Biochemist: What surface of the target does this nanobody cover?

Structural biologist: The target is a Knr4/Smi1-like domain-containing protein from Planctomycetota. The covered surface is mostly loops, with some helix and strand, and mixes hydrophobic, polar and charged side chains.

Biochemist: Here are the sequences, numbered sequentially along each chain rather than by an antibody scheme.

Target: MSFVDRLAKQWNLTDVSPDALVTADAIASFENRFALTLPNDVRAFYERFNGLLDMDNDLNRFWPIGELDTVPAIVEPYSGTPDYGGISSRLPHAERYFAFADHSIWVHVYAIRLAEHPDSNTSIVWIADGNTFDILADTFAGFWEMYLTSLDRVLVP

Starting nanobody: QVQLVESGGGSVQAGGSLRLSCAASGKTSSIVAYGWFRQAPGKEREGVAALYTADGKAYYADSVKGRFTVSLDNAKNTVYLQMNSLKPEDTALYYCAAHTGPGGTFSRRNLSSYWGQGTQVTVSA

This is the structural model for those sequences.
């Protein structure tokens, strides 16, 4: 069973299908905007879910692909608390990390490193403020496996 | 631009109740959501509850569902966290957050957050 099938069960969405044309257009727009091709596991997730409409059962929001942007573009400029300032200079390759989720309304943020080619290394980072971040997983599928089996390690790594 | 003051923390025995209050002042008309989160010693912050002001929709972490209730008194700009059936693992510093955004809609862009100083909750066995 794929991780997207397991997520659909957990989110009670097994009988919900996205509009395939809307989803394909959103993915293509993201890839064109950032001059990249999504890895297969990332593409599979956004083909099945364009984020989660509301919060999940633990105050996490998973953003629609059209709302993803780089850490320097959307995380660094965040105003208020936590203070995310300086994250762009401290996170290696920050300009290739795309924020895709937050916990408890920006108490911390999750981002994925995406390179131009889909066979390049990926990485998923948890960011708590401008000084504090940890790598959670090496692939998007690996992040979702952790979410599905060990959510406490995702929330409090 | 927004100031928050939490109150109502204290010590109780397991099974007891507390009601936390968070009074907002300043540009309160810009608030689109309130949140409660907590931090226990040696642990990272974790979300407890969130409430959206536009539709009153509330969300809870699974660990507190059925025991905690968030509510808002718009006239007083005060959000509450009613905590029932308290457990020792609920011991933490509890923070209120207010989230501001344009037009009363919640957005991932142009969002700002303000936190209070926190109020201590201690639950003894």
């Amino acid at each position: 069973m794929s991780f997207v099938d397991r997520l659909a069960k957990q989110w009670n969405l097994t009988d919900v299908s996205p509009d395939a044309l809307v989803t394909a257009d959103a993915i293509a727009s993201f890839e064109n905007r950032f001059a990249l091709t999504l890895p297969n596991d990332v593409r599979a997730f956004y083909e099945r879910f364009n984020g989660l409409l509301d919060m999940d059962n633990d105050l996490n929001r998973f953003w629609p692909i059209g709302e993803l942007d780089t850490v320097p573009a959307i995380v660094e400029p965040y105003s208020g608390t936590p203070d995310y300032g300086g994250i762009s200079s401290r996170l290696p390759h920050a300009e290739r990390y795309f924020a895709f989720a937050d916990h408890s309304i920006w108490v911390h943020v999750y981002a994925i490193r995406l390179a131009e080619h889909p066979d390049s290394n990926t990485s998923i980072v948890w960011i708590a403020d401008g000084n504090t971040f940890d790598i959670l997983a090496d692939t998007f599928a690996g992040f979702w496996e952790m979410y599905l089996t060990s959510l406490d390690r995702v929330l409090v790594p | 631009q927004v100031q928050l003051v939490e109150s109502g923390g204290g010590s109780v025995q397991a099974g007891g109740s507390l009601r936390l209050s968070c009074a907002a002042s300043g540009k309160t008309s810009s608030i689109v959501a309130y949140g409660w989160f907590r931090q226990a010693p040696g642990k990272e912050r974790e979300g407890v509850a969130a409430l959206y002001t536009a539709d009153g929709k509330a969300y809870y972490a699974d660990s507190v569902k059925g025991r905690f209730t968030v509510s808002l008194d718009n006239a007083k700009n005060t959000v509450y966290l009613q905590m029932n059936s308290l457990k020792p693992e609920d011991t933490a510093l509890y923070y209120c957050a207010a989230h501001t955004g344009p037009g009363g809609t919640f957005s991932r862009r142009n969002l700002s957050s303000y936190w209070g100083q926190g109020t201590q909750v201690t639950v003894s066995a």

How should I read the outcomes?

Structural biologist: All structures and effects here come from a prediction model, and real binding may differ. Each trial is compared with the template, meaning the best design so far.

Biochemist: The first trial is S113N, in CDR3. What does the serine touch?

Structural biologist: It rests against target Y78 and hydrogen-bonds to it, while its backbone pairs with that of target S79 and T81. Predicted affinity decreases sharply. The variant cannot be placed reliably, perhaps because asparagine is too large to sit so close to this loop.

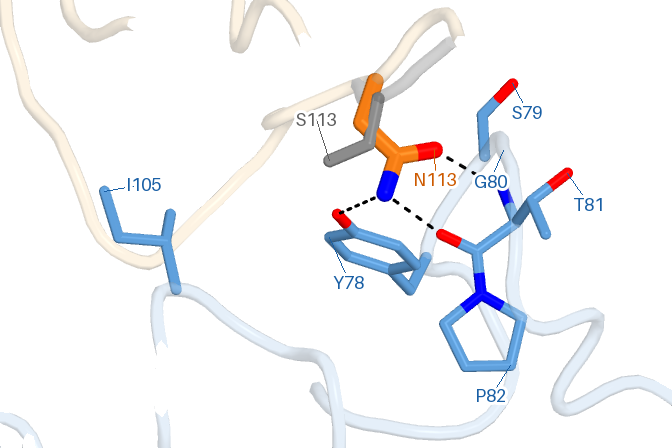
S113N beside target Y78, S79 and T81, with the old side chain gray, the new one orange and target residues blue. Only one of the repeated predictions is pictured each time, with dashes for its possible hydrogen bonds; a bond that most other predictions lack is treated as absent in the text.

Biochemist: What about Y52G, in CDR2?

Structural biologist: The tyrosine lies against target I105. The substitution is predicted to be severely damaging, and no dependable binding geometry emerges. Glycine removes the side chain and may also loosen CDR2.

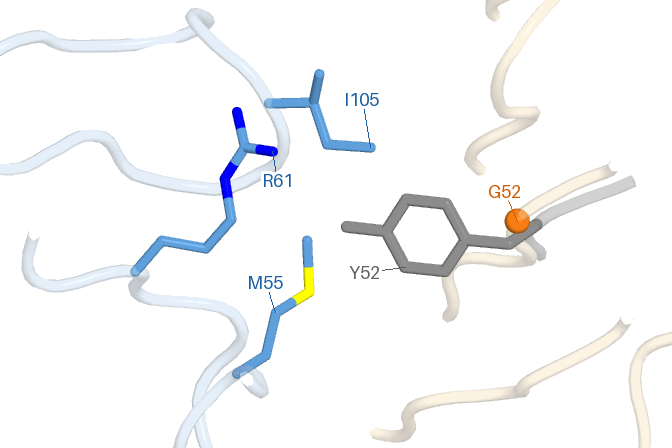
Y52G with target M55, R61 and I105.

Biochemist: And S112P, back in CDR3?

Structural biologist: This serine contacts target S79. With proline, predicted affinity decreases greatly. The arrangement of the complex becomes uncertain, but proline's ring plausibly distorts the backbone that neighboring binder S113 presents to the target.

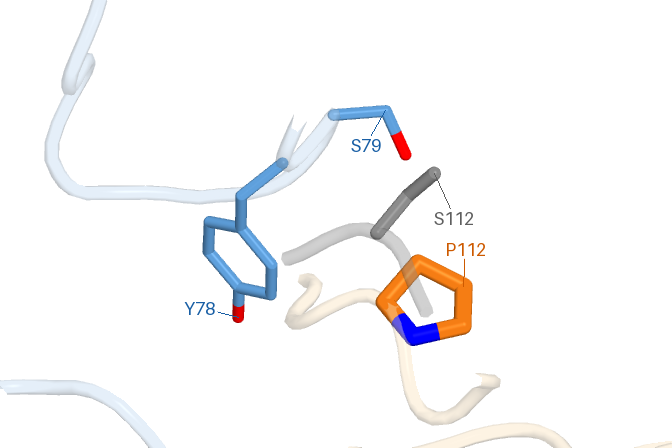
S112P next to target Y78 and S79.

Biochemist: What happens with R108Y, also in CDR3?

Structural biologist: The arginine lies against target W63, P64 and E67 and forms a salt bridge with E67, while sitting near the positive target R61. Predicted affinity increases, and this becomes the template. Tyrosine keeps the packing, extends it to R61 and makes a backbone hydrogen bond to target W106. Trading charge repulsion for contact probably outweighs the lost salt bridge.

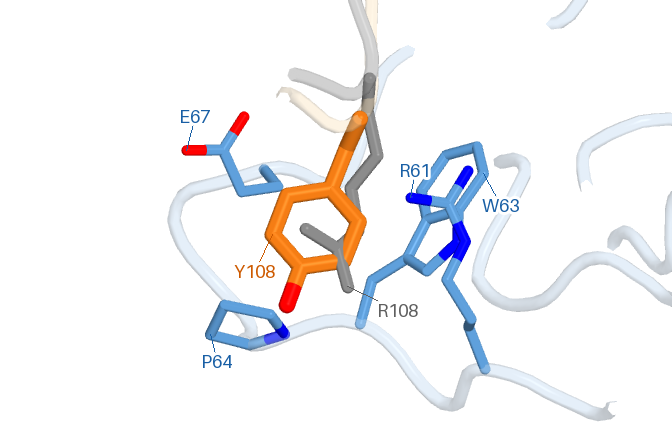
R108Y among target R61, W63, P64 and E67.

Biochemist: The next trial combines A50F and Y59I in CDR2. What do they do?

Structural biologist: Both original residues touch target M55, and the tyrosine also contacts and hydrogen-bonds to target D54. The pair is predicted to be advantageous, so both enter the template. Binder F50 reaches target M55, L59, S104 and I105, while binder I59 keeps only M55. Framework hydrogen bonds to target H103 and N57 disappear. Broader hydrophobic burial may compensate, although this trial cannot separate the substitutions.

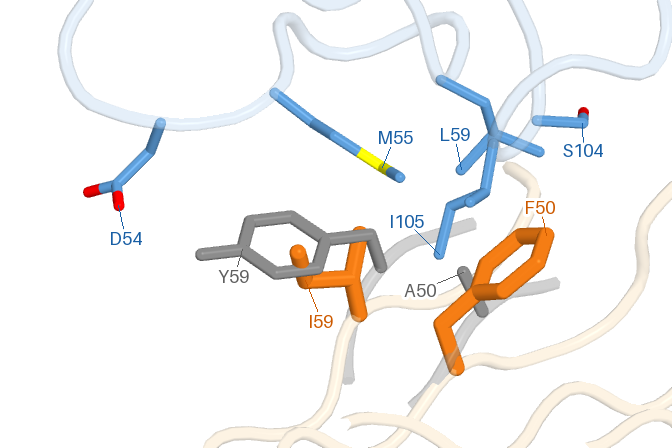
A50F and Y59I with target D54, M55, L59, S104 and I105.

Biochemist: How does S113G fare?

Structural biologist: The serine hydrogen-bonds to target Y78 and the backbone of target S79 and T81. Glycine is predicted to be tolerated, with no clear gain, so the template stays. The Y78 bond goes, but the backbone pairs with S79 and T81. Given the asparagine result, small size seems to matter more than the hydroxyl.

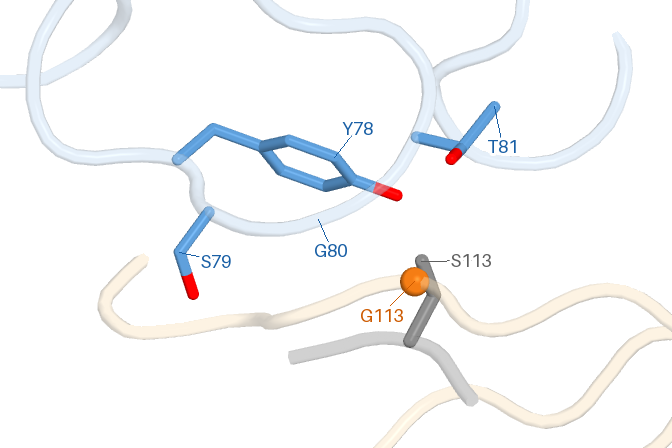
S113G along target Y78, S79, G80 and T81.

Biochemist: What does Y108S do?

Structural biologist: The tyrosine covers target R61, W63, P64 and E67, and its backbone bonds to target R61 and W106. Predicted affinity decreases. Serine touches W63 and hydrogen-bonds to E67, but these new polar interactions apparently cannot replace the contacts with R61, P64 and W106.

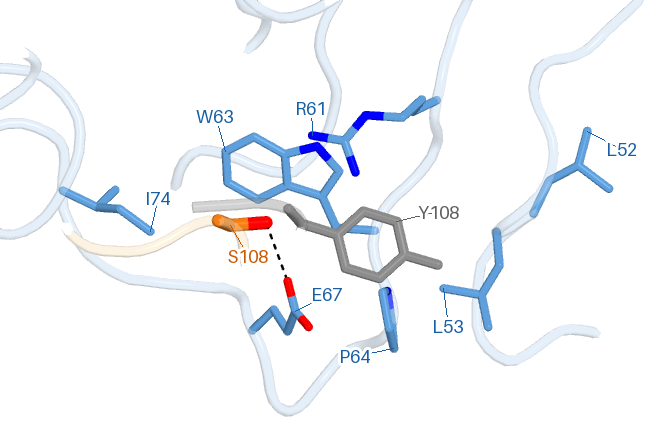
Y108S facing target R61, W63, P64 and E67.

Biochemist: And H99F, in CDR3?

Structural biologist: The histidine sits against target I105. Here predicted affinity increases, and F99 joins the template. Phenylalanine touches the same residue, so the contacts alone do not explain the gain. A less polar ring probably suits the isoleucine better.

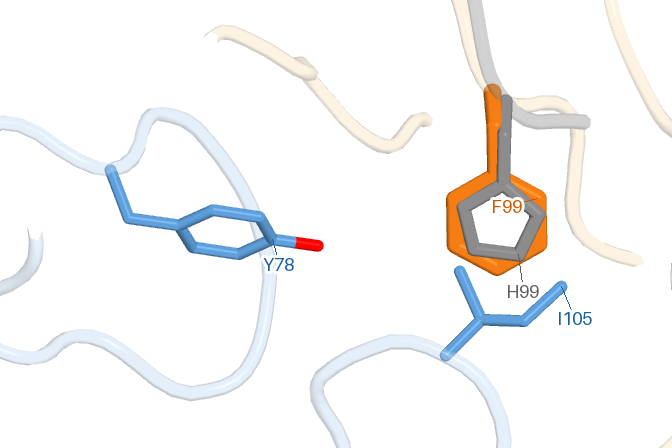
H99F near target Y78 and I105.

Biochemist: What follows from F99S at that position?

Structural biologist: Replacing the ring that rests on target I105 is predicted to be highly damaging. There is no trustworthy placement of the variant, but a small polar side chain would presumably leave I105 poorly covered.

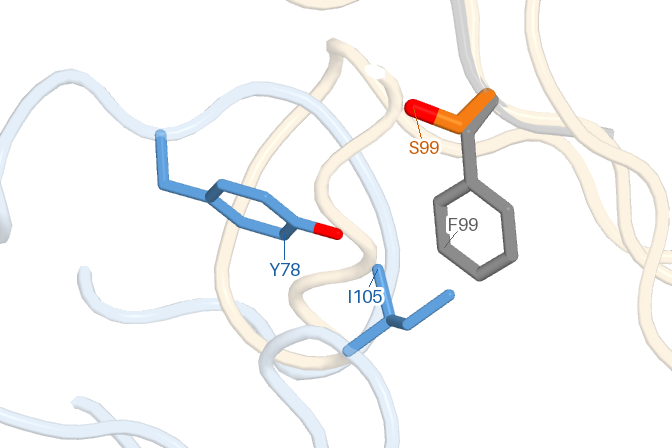
F99S laid onto the earlier design's pose, with target Y78 and I105.

Biochemist: How about F50S?

Structural biologist: This phenylalanine spans target M55, L59, S104 and I105. Predicted affinity decreases steeply. Serine only grazes I105, probably leaving a gap over a largely hydrophobic patch.

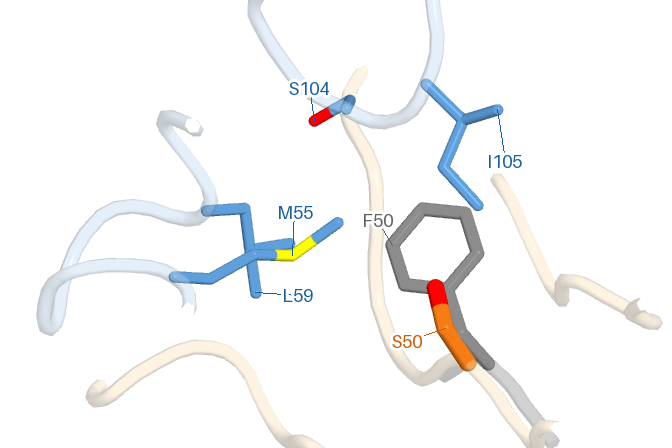
F50S opposite target M55, L59, S104 and I105.

Biochemist: And F50A, which restores the starting residue?

Structural biologist: It removes the same ring from the same patch, and is also predicted to be strongly damaging. Alanine hardly reaches target I105, and binder Y108 loses its backbone hydrogen bonds. Since alanine is nonpolar, missing bulk is the likely problem in both variants. This isolates the value of binder F50 in the present template, while that of Y59I remains unknown.

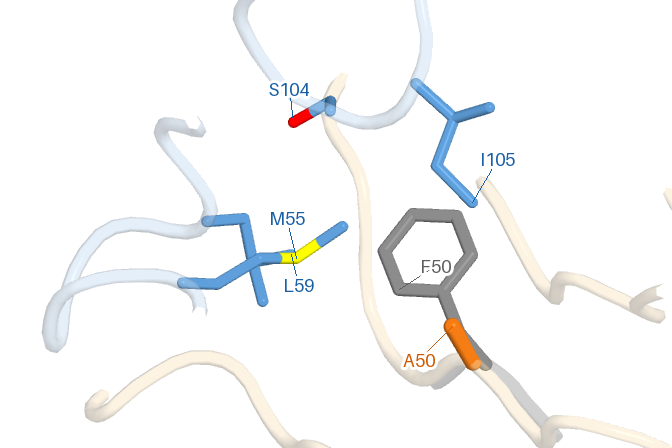
F50A with target M55, L59, S104 and I105.

Biochemist: What is the outcome for F99V?

Structural biologist: The phenylalanine's partner is target I105. A large decrease in predicted affinity follows. Valine still touches I105, but binder Y108 loses its hydrogen bonds to target R61 and W106, and binder R109 its bond to the backbone of target E67. Hydrophobicity alone seems insufficient, and a ring may help hold CDR3 in position.

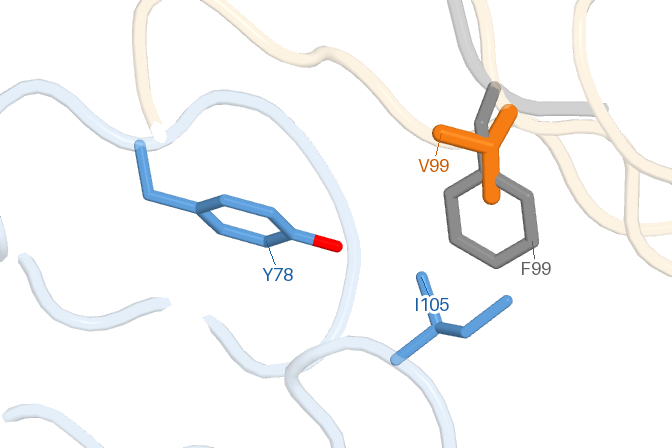
F99V beside target Y78 and I105.

Biochemist: What about R109Q, further along CDR3?

Structural biologist: The arginine forms salt bridges with target E67 and D69, bonds to the E67 backbone and touches target I74, close to the positive target R33. Predicted affinity is essentially unchanged, and the template keeps arginine. Glutamine retains the backbone bond and the I74 contact. Relief from repulsion by R33 may offset the lost salt bridges.

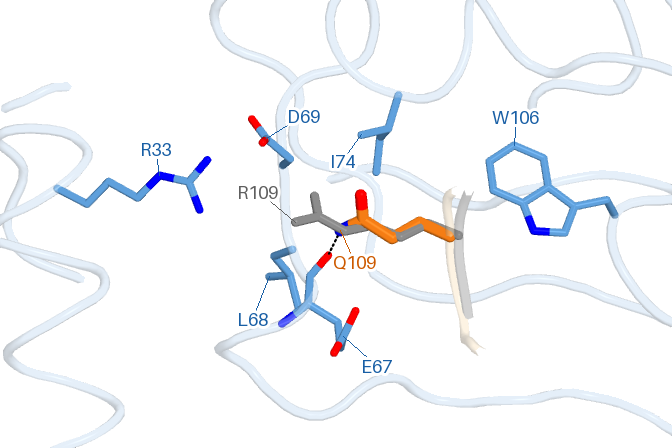
R109Q among target R33, E67, D69 and I74.

Biochemist: How does Y108M compare with the template?

Structural biologist: The tyrosine lies across target R61, W63, P64 and E67. Methionine is predicted to be tolerated, though it is not carried forward. It loses P64 and the backbone hydrogen bonds but still contacts R61, W63 and E67. A long, uncharged side chain that reaches R61 can apparently stand in for the ring.

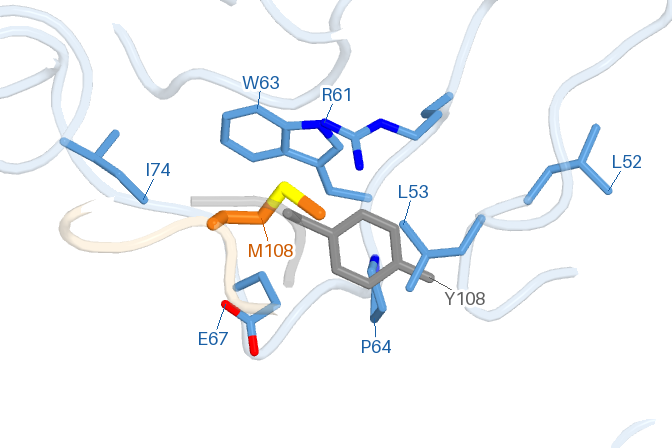
Y108M with target R61, W63, P64 and E67.

Biochemist: And L111I, in the same loop?

Structural biologist: The leucine only brushes target R61, Y78, S79, I105 and W106. Predicted affinity holds about level, leaving the template as it is. Isoleucine settles against W106, but exchanging similar side chains at a loosely engaged position probably changes little.

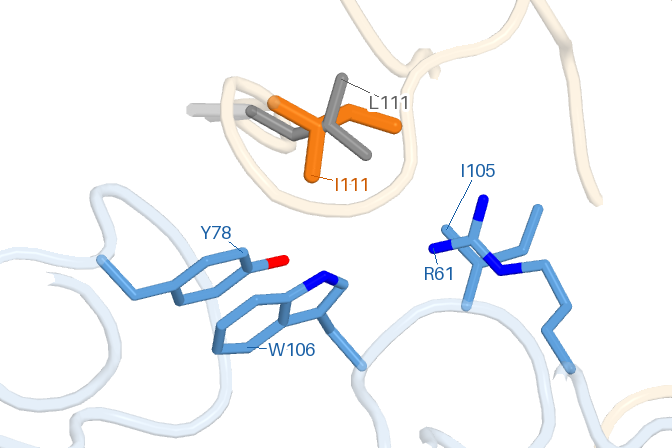
L111I near target R61, Y78, I105 and W106.

Biochemist: What happens when Y52R and Y108P come together?

Structural biologist: Binder Y52 now makes only glancing contact with target M55, while binder Y108 covers target R61, W63, P64 and E67. The combination is predicted to be damaging. The arginine gains a salt bridge with target D54, and the proline keeps W63 and E67 but loses R61 and P64. Uncovering R61 could contribute, though neither substitution can be blamed alone.

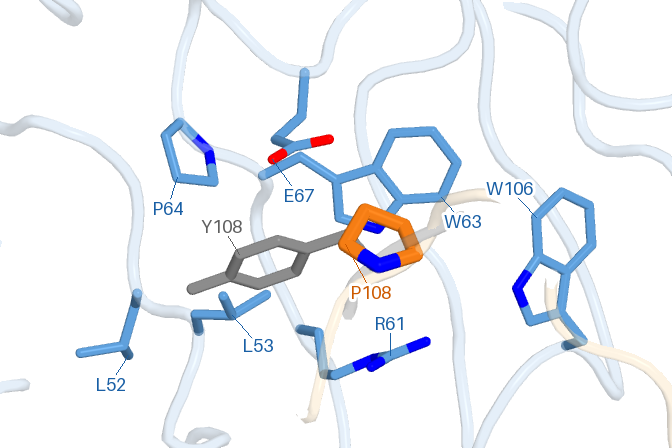
Y108P with target R61, W63, P64, E67 and W106.

Biochemist: What does Y108L give?

Structural biologist: It replaces the same tyrosine over target R61, W63, P64 and E67, and predicted affinity decreases. Leucine touches target L53, W63 and E67 but misses R61, which also loses its hydrogen bond with the backbone of binder S107. The contrast with methionine suggests that reach and shape matter beyond hydrophobicity.

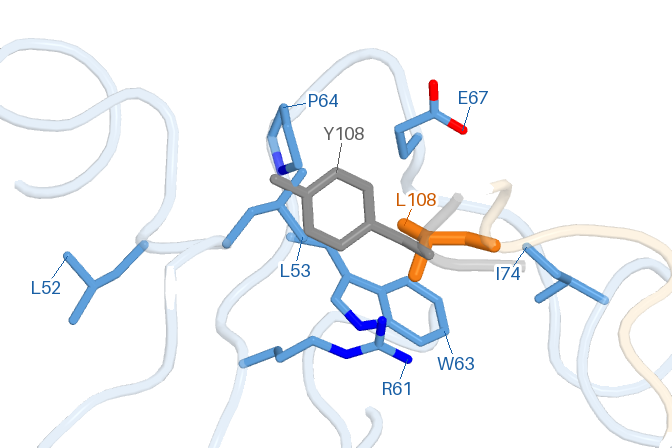
Y108L among target L53, R61, W63, P64 and E67.

Biochemist: And S113R?

Structural biologist: The serine hydrogen-bonds to target Y78 and the backbone of target S79 and T81. Arginine is predicted to be very damaging, and the complex has no reliable geometry. As with asparagine, a larger side chain probably keeps the backbones from approaching each other.

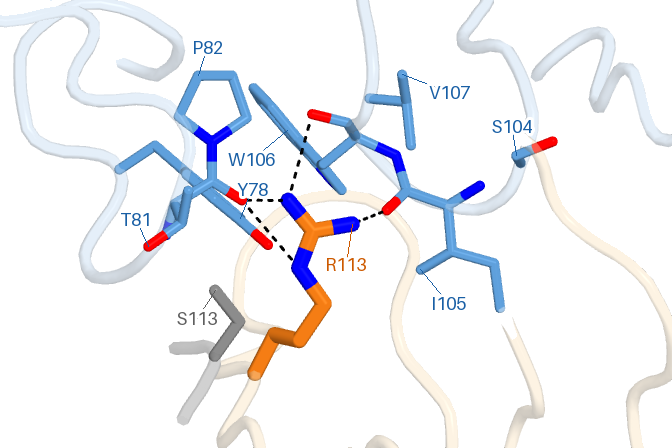
S113R with target Y78, T81, P82, I105 and W106.

Biochemist: Which design comes out best overall?

Structural biologist: The template carrying A50F, Y59I, H99F and R108Y. Its predicted affinity is far higher than that of the starting nanobody, and its interface is modelled with confidence.

Final nanobody: QVQLVESGGGSVQAGGSLRLSCAASGKTSSIVAYGWFRQAPGKEREGVAFLYTADGKAIYADSVKGRFTVSLDNAKNTVYLQMNSLKPEDTALYYCAAFTGPGGTFSYRNLSSYWGQGTQVTVSA

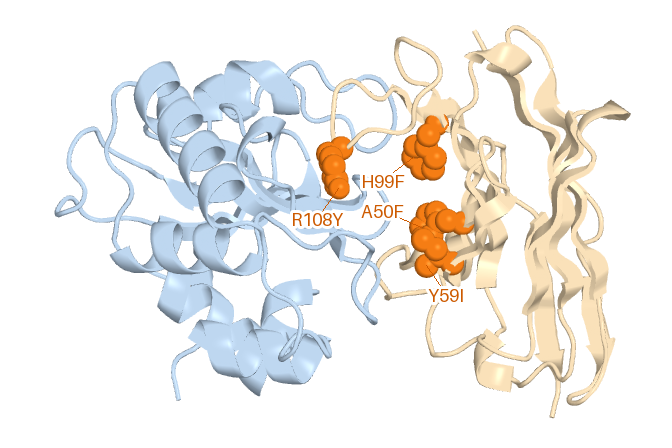
The whole final complex, with the target pale blue, the binder pale orange and the side chains that differ from the start as orange spheres.

Biochemist: So what does this target want from a binder?

Structural biologist: The predictions favor aromatic cover around target I105. Binder F50 supplies it while also reaching target M55, L59 and S104, and binder F99 adds another nonpolar ring. At binder position 108, they favor an uncharged side chain that spans target R61, W63 and E67, as tyrosine and methionine do. Binder position 113 does best with serine or glycine, whose backbone can pair with the target loop around S79.

There is more freedom at binder 109, where glutamine matches arginine despite losing the salt bridges, and at binder 111, where isoleucine matches leucine. Binder F37, K57, F106 and W115 also contact the target in the model, but no trial tests them.

The predictions argue against small residues at binder 50 and 99, against serine, leucine or a positive charge at 108, and against larger side chains at 113. Glycine at binder 52 and proline at 112 are also best avoided, possibly because they disturb the shape of the binding loops.